Fitting a nanobody to a strand surface of the Weaselvirus minor tail protein

A surface that mixes exposed rings with charged side chains poses an awkward chemical problem: a binder has to cover the greasy parts without stranding the charges away from water. This site on the Weaselvirus minor tail protein was such a surface, built mostly from strands, with prolines and aromatics lying among lysines, arginines and glutamates.

Target, possibly a single domain of the protein: MRNEPFIGERFPVSEFTQSDIGAYIRFPWKSKEGQLHLIVTGELRQISYNSSEVHLNLVGISHEYGDLEEFTFPSGFEVEIVDPKEPGLI

Starting nanobody: QVQLVESGGGLVQPGGSLRLSCAASGFIFYGINMGWYRQAPGKQRELVARFIDDGPTIYADSVKGRFTISGDNAKNTVYLQMNSLKPEDTAVYYCNAIDEFGGFWGEDPEYWGQGTQVTVSS

Here is the predicted structure of the unmutated complex.
Amino acid sequence: MRNEPFIGERFPVSEFTQSDIGAYIRFPWKSKEGQLHLIVTGELRQISYNSSEVHLNLVGISHEYGDLEEFTFPSGFEVEIVDPKEPGLI
Amino acid sequence: QVQLVESGGGLVQPGGSLRLSCAASGFIFYGINMGWYRQAPGKQRELVARFIDDGPTIYADSVKGRFTISGDNAKNTVYLQMNSLKPEDTAVYYCNAIDEFGGFWGEDPEYWGQGTQVTVSS
Repeated sequence: MRNEPFIGERFPVSEFTQSDIGAYIRFPWKSKEGQLHLIVTGELRQISYNSSEVHLNLVGISHEYGDLEEFTFPSGFEVEIVDPKEPGLI
Repeated sequence: QVQLVESGGGLVQPGGSLRLSCAASGFIFYGINMGWYRQAPGKQRELVARFIDDGPTIYADSVKGRFTISGDNAKNTVYLQMNSLKPEDTAVYYCNAIDEFGGFWGEDPEYWGQGTQVTVSS
């Protein structure tokens, strides 16, 4: 039986379900050229899967309406669950 | 649990070939740099070959032209093809990995395998 994600948890992307839409996540990333290390924070709006990859579509924390940005992860990749009201998050 | 497991070592005659494999488990292959080092008895561990992120593959001068490093991201595995082996290549060969994202979680980013023995002898 799956436990719900909690703030501060190191959570595998493959375990998100539709009940987790609206969660705020934070993870390390690299720019397309691989030259810059990034920290990405966003609100989870859409989830899709295949046998080896998880696609998460995120919006920025301060955006009510905006284009989704898609991130593609290997299924074991982990993200941090965050509180959008945490000081210093943005 | 992050682990690196080497295989493919053994005893071979001079001029022979071996192919080493290093299978990574518990890694997510985003931001991982891997390579091979070796250590002969009584000597310091030395670089043999490694990938450089966005750069050229690096080889020690003593193995250049004889050894080839390659990878298979789908299998989380790196290989070392060793051709024209010499007695001087006798050593324990170690796989090494750097997880560039490990720092986000406060972890030591560097990992070593247990090593696989390569012996080149008549």

All structures and outcomes here were computed, not measured. Numbering runs sequentially along each chain, with no antibody scheme. Each step made one or more swaps in the parent, meaning the best nanobody up to that point.

Introduced into the starting nanobody, Ile28 to Val and Tyr30 to Leu produced no net change in predicted binding. In CDR1, Val28 kept target Pro74 and Gly76 but lost Phe77, while Leu30 stayed on target Trp29 and traded Pro74 for Phe77. Binder Phe101 also lost Phe77. The packing was apparently just reshuffled, and neither swap was kept.

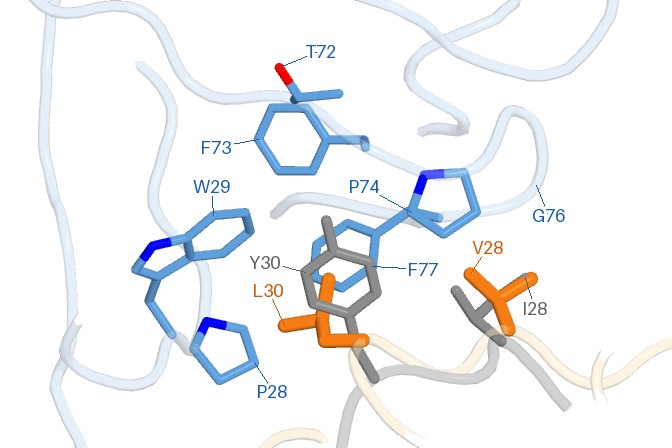
Ile28 to Val and Tyr30 to Leu near target Trp29, Pro74 and Phe77, with old side chains gray, new ones orange and target residues blue. Here and below, any dashes link polar atoms that lie close in one sampled model; the text goes by what most predictions agree on, which may be fewer bonds.

With Tyr30 to Phe and Asp54 to Gln, modelled binding was preserved. Phe30 kept target Trp29 and exchanged Pro74 for Lys30, while Gln54 in CDR2 gave up a glancing contact with target Glu33 and Gly34. Binder Phe27 and Phe29 joined the interface as Ile28 lost target Gly76. The tyrosine hydroxyl looked dispensable, but the parent stayed.

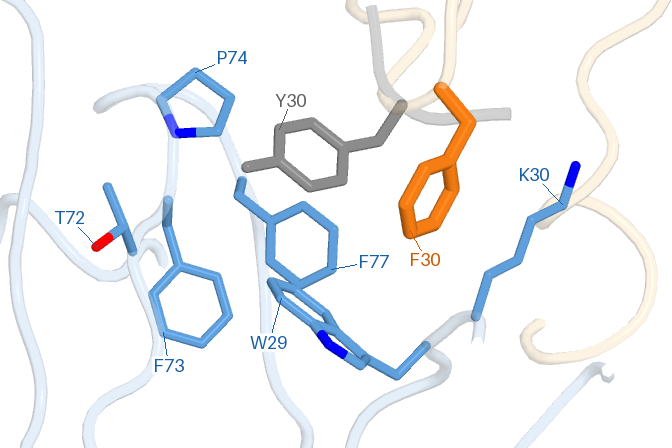
Tyr30 to Phe beside target Trp29, Lys30 and Pro74.

Changing Phe104 to His and Trp105 to Gln seemed to hurt predicted binding badly. In the parent's CDR3, Phe104 lay against target Arg26, Phe27, Pro28, Ile39 and Glu80, and Trp105 against Arg10, Glu78, Val79 and Glu80. The variant could not be placed reliably and was dropped. More polar side chains probably made poor substitutes for these broad, greasy rings.

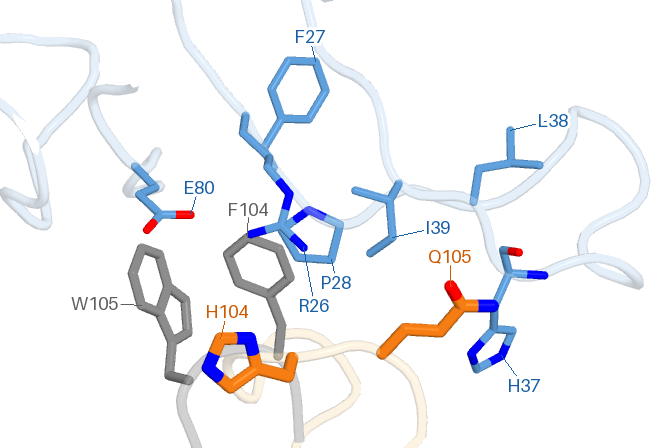
Phe104 to His and Trp105 to Gln, overlaid on the parent's pose near target Arg26, Phe27 and Ile39.

The predicted affinity conferred by Tyr30 to Leu, Phe101 to Leu and Gly102 to Ala exceeded the parent's. Leu30 again sat on target Trp29 and Phe77, while Leu101 kept target Pro28 and Lys30 and released those two rings. Ala102, like the glycine, made no lasting contact. The leucines may have shared the patch better, or alanine may have stiffened CDR3, but no swap could be credited alone. All three were carried forward.

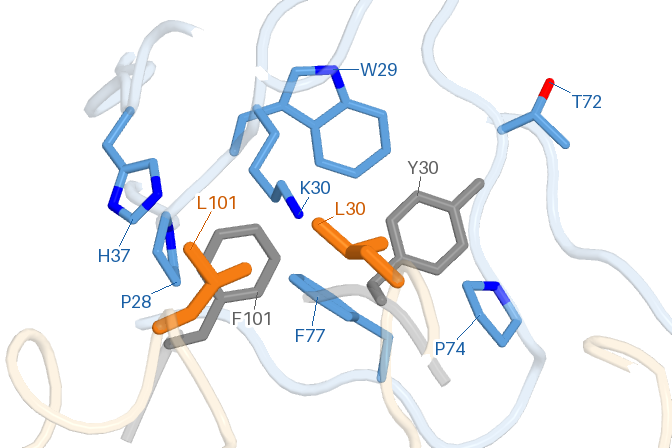
Phe101 to Leu and Tyr30 to Leu among target Pro28, Trp29, Lys30 and Phe77.

Put into this new parent, Phe27 to Pro, Trp105 to Val and Glu107 to Ser produced a large loss in computed binding, with no trustworthy pose. Binder Phe27 had made no stable contact, but Trp105 had covered target Arg10 and Glu78 through Glu80, and Glu107 had formed a salt bridge with Arg10. Removing both partners of that arginine was a likely cause, though proline could also have distorted CDR1.

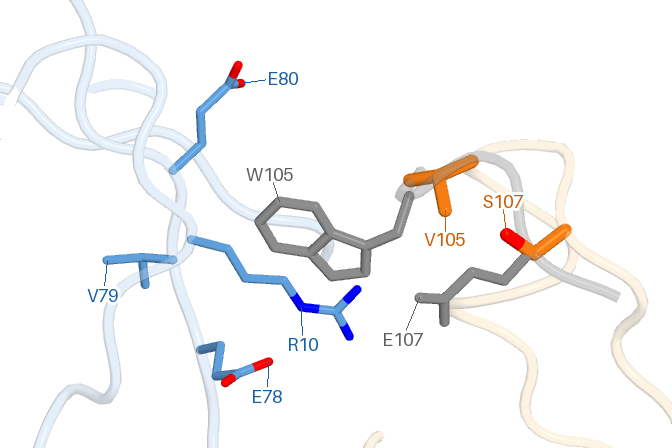
Trp105 to Val and Glu107 to Ser, overlaid on the parent's pose near target Arg10 and Glu78 through Glu80.

Under Asp108 to Glu, predicted binding was impaired. Neither side chain at this CDR3 position held on to the target, and the charge was the same, so the contacts did not explain the loss. Asp108 stayed.

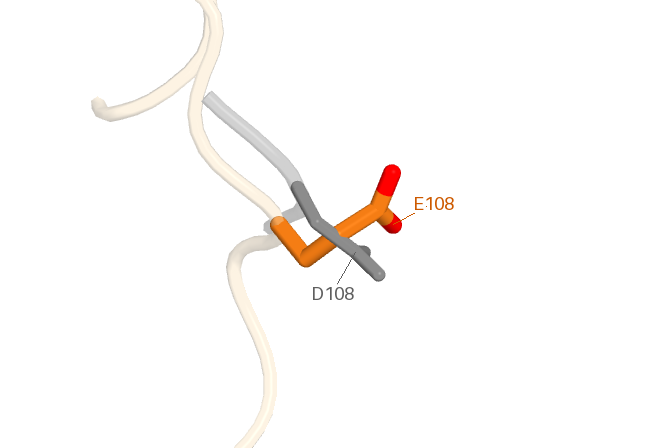
Asp108 to Glu, with no target residue near enough to draw.

The Glu107 to Trp swap seemed to hurt severely in the prediction. It removed the carboxylate that paired with target Arg10, and no dependable pose remained. Tryptophan can stack on arginine, but here that apparently could not replace an opposite charge.

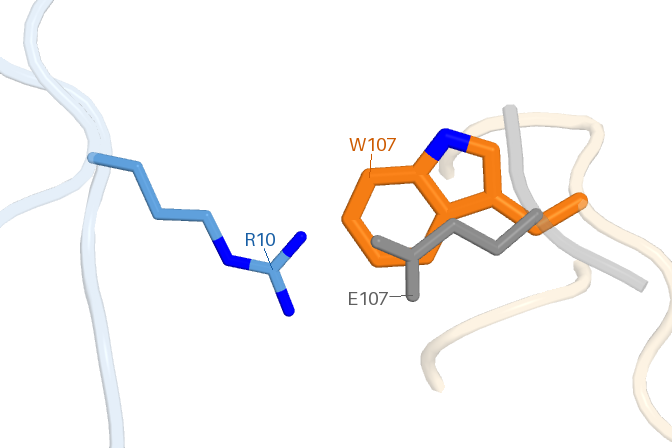
Glu107 to Trp, overlaid on the parent's pose beside target Arg10.

The expected affinity with Ile28 to Val roughly equalled the parent's. Isoleucine had rested on target Pro74 and Gly76, and valine, though a carbon smaller, touched Phe77 as well. Either branched hydrophobe seemed to suit the spot, and the parent was unchanged.

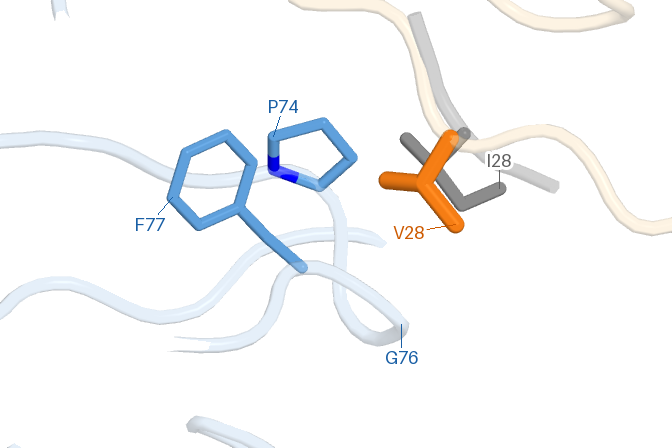
Ile28 to Val against target Pro74, Gly76 and Phe77.

Introduced into the parent, Asp54 to Lys produced no net change in modelled binding. Aspartate had only grazed target Lys32 and Glu33, whereas the longer lysine hydrogen-bonded to the backbone of Lys32. Such a bond to a loop competes with water, which may have limited its worth. The swap was not adopted at this step.

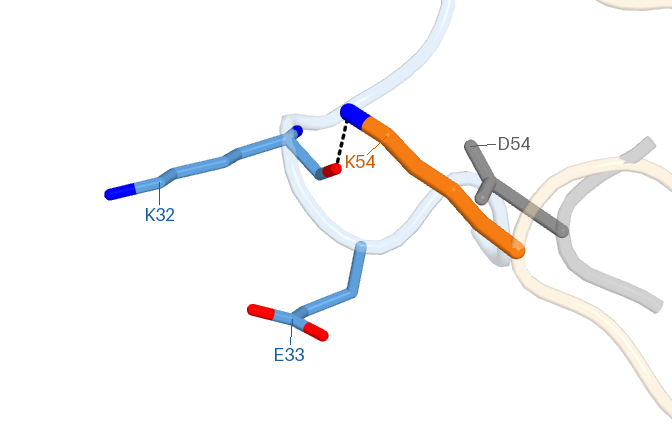
Asp54 to Lys beside target Lys32 and Glu33.

With Ile28 to Val and Phe29 to Val, predicted binding was improved. Val28 again added target Phe77 to Pro74 and Gly76, while binder position 29 merely brushed Pro74 before and after. Since Val28 alone had been neutral in this parent, the gain pointed to Val29 or the pairing, though the contacts did not show why. Both swaps entered the parent.

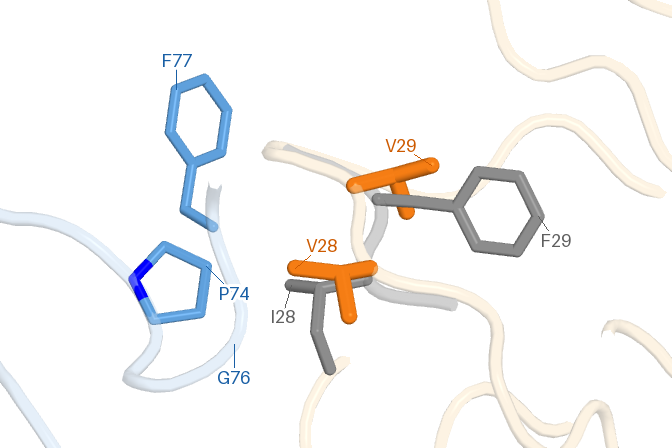
Ile28 to Val and Phe29 to Val near target Pro74, Gly76 and Phe77.

Changing Glu107 to Arg seemed to do great harm to computed binding. The acid that had paired with target Arg10 became a like charge, and the pose turned uncertain. Repulsion may have contributed, but uncharged tryptophan had failed too, so the missing salt bridge was the simpler reading.

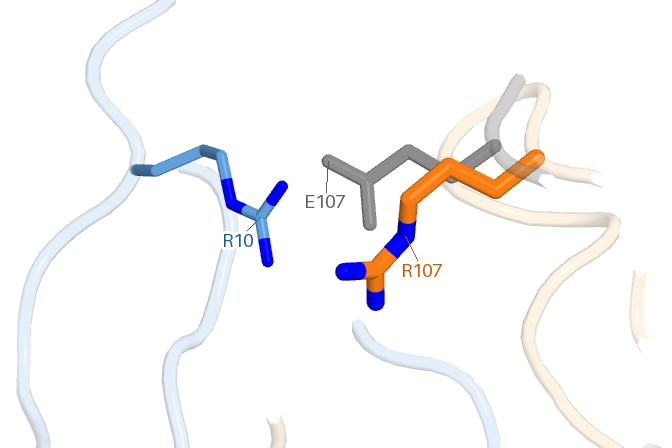
Glu107 to Arg with target Arg10.

The predicted affinity conferred by Val28 to Ser and Val29 to Ile trailed the parent's by a wide margin. Ser28 kept only target Pro74, losing Gly76 and Phe77, and Ile29 made no lasting contact. Binder Leu30 also came off target Trp29 and Phe77. A small polar serine plausibly loosened CDR1's hydrophobic packing, although Ile29 could have shared the blame.

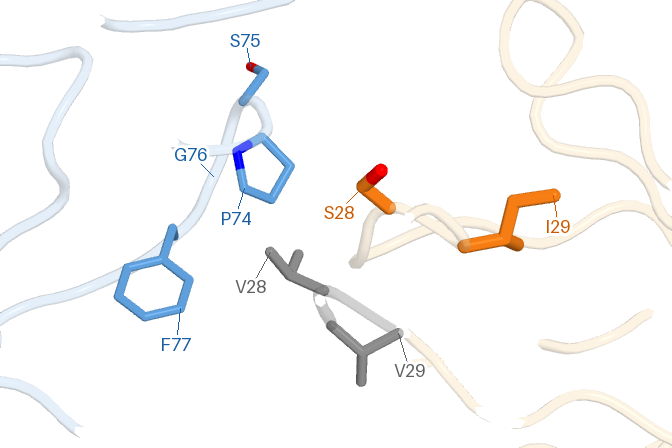
Val28 to Ser and Val29 to Ile near target Pro74 through Phe77.

Made in the parent that now carried both valines, Asp54 to Lys produced a gain in predicted binding and was kept. Lysine again replaced a faint touch on target Lys32 and Glu33 with a hydrogen bond to the Lys32 backbone, and this time binder Leu30 also gained target Lys30. The same swap had been neutral earlier, so its value apparently depended on the neighbouring CDR1.

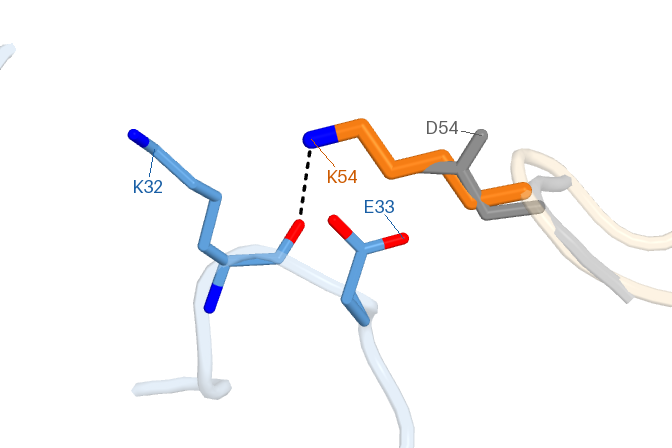
Asp54 to Lys next to target Lys32 and Glu33.

Under Glu100 to Arg and Leu101 to Phe, modelled binding was severely impaired, leaving no reliable pose. Glu100 had formed a salt bridge with target Lys30, and Leu101 had nestled against target Pro28, Trp29, Lys30 and His37. Phenylalanine had been tolerated at 101 in the starting nanobody, which made the charge reversal the likelier culprit.

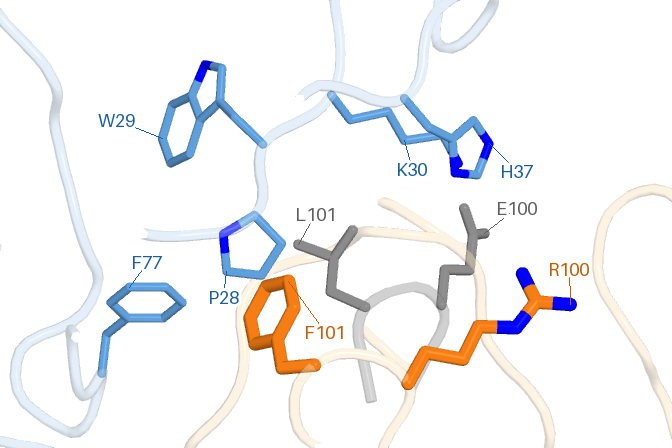
Leu101 to Phe and Glu100 to Arg with target Pro28, Trp29, Lys30 and His37.

Together, Glu100 to Asp, Phe104 to Ser and Glu107 to Lys seemed to hurt predicted binding greatly. They shortened the partner of target Lys30, removed the ring covering the target's Arg26 to Pro28 stretch, and reversed the charge facing target Arg10. No convincing pose emerged, and the three effects could not be separated.

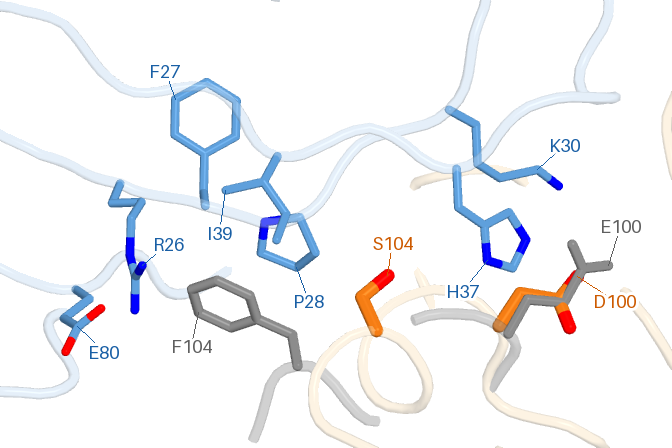
Phe104 to Ser and Glu100 to Asp, overlaid on the parent's pose near target Phe27, Lys30 and Ile39.

The computed affinity with Leu30 to Ile and Trp105 to Leu fell far below the parent's, and the variant could not be positioned with confidence. Leu30 had touched target Trp29, Lys30 and Phe77, where a differently branched side chain might fit poorly. Leucine at 105 probably could not span target Arg10 and Glu78 through Glu80 as the flat indole had.

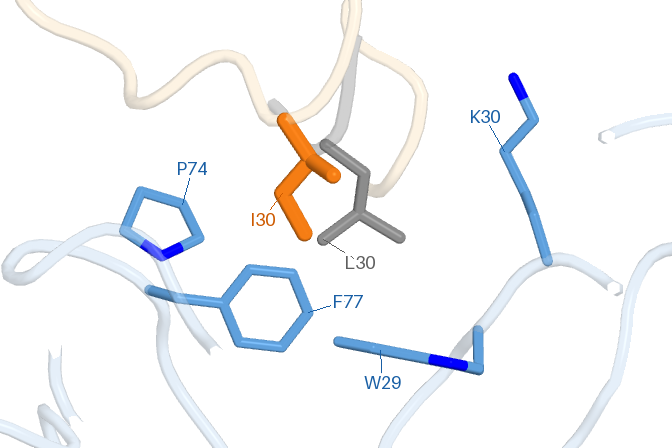
Leu30 to Ile, overlaid on the parent's pose near target Trp29, Lys30 and Phe77.

Introduced into the parent, Leu101 to Val produced a loss in predicted binding. Valine held target Pro28 but lost Trp29, Lys30 and His37, and binder Leu30 lost Lys30 too. Both side chains are hydrophobic, so shorter reach was the likely problem, and leucine stayed.

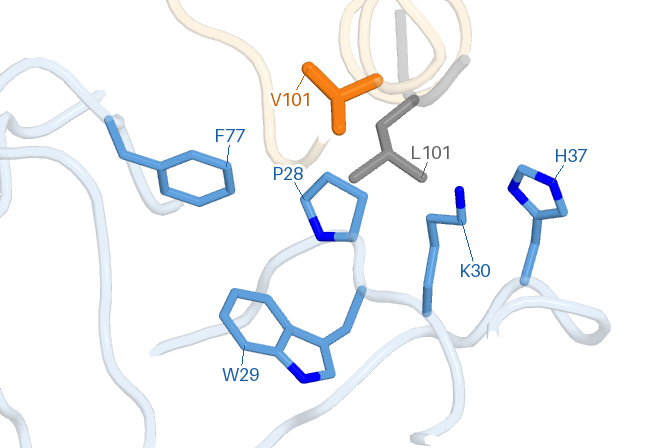
Leu101 to Val among target Pro28, Trp29, Lys30 and His37.

The best design overall carried Ile28 to Val, Phe29 to Val, Tyr30 to Leu, Asp54 to Lys, Phe101 to Leu and Gly102 to Ala. It was predicted to bind far better than the start, with moderate confidence in the modelled interface.

Final nanobody: QVQLVESGGGLVQPGGSLRLSCAASGFVVLGINMGWYRQAPGKQRELVARFIDKGPTIYADSVKGRFTISGDNAKNTVYLQMNSLKPEDTAVYYCNAIDELAGFWGEDPEYWGQGTQVTVSS

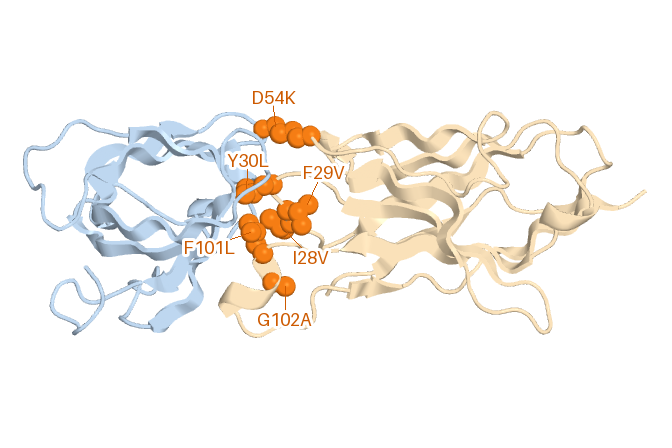
The whole final complex, with the target pale blue, the binder pale orange and side chains that differ from the start as orange spheres.

The predictions favored a CDR3 with large aromatics, Phe104 and Trp105, lying across the target's strands, and two acids, Glu100 and Glu107, paired with target Lys30 and Arg10. The evidence was cleanest for Glu107, since the other three were only changed alongside other swaps. Around that core they favored hydrophobic side chains: valine or isoleucine at 28 over target Pro74 and Gly76, leucine at 30 on target Trp29 and Phe77, and at least leucine's reach at 101. Val29 helped in company with Val28, and with that pair in place, so did a Lys54 reaching the backbone of target Lys32.

The things to avoid, by the same predictions, were positive charges facing target Arg10 or Lys30, smaller or polar replacements for the two CDR3 aromatics, serine at 28 together with isoleucine at 29, valine at 101, and even the mild-looking glutamate at 108.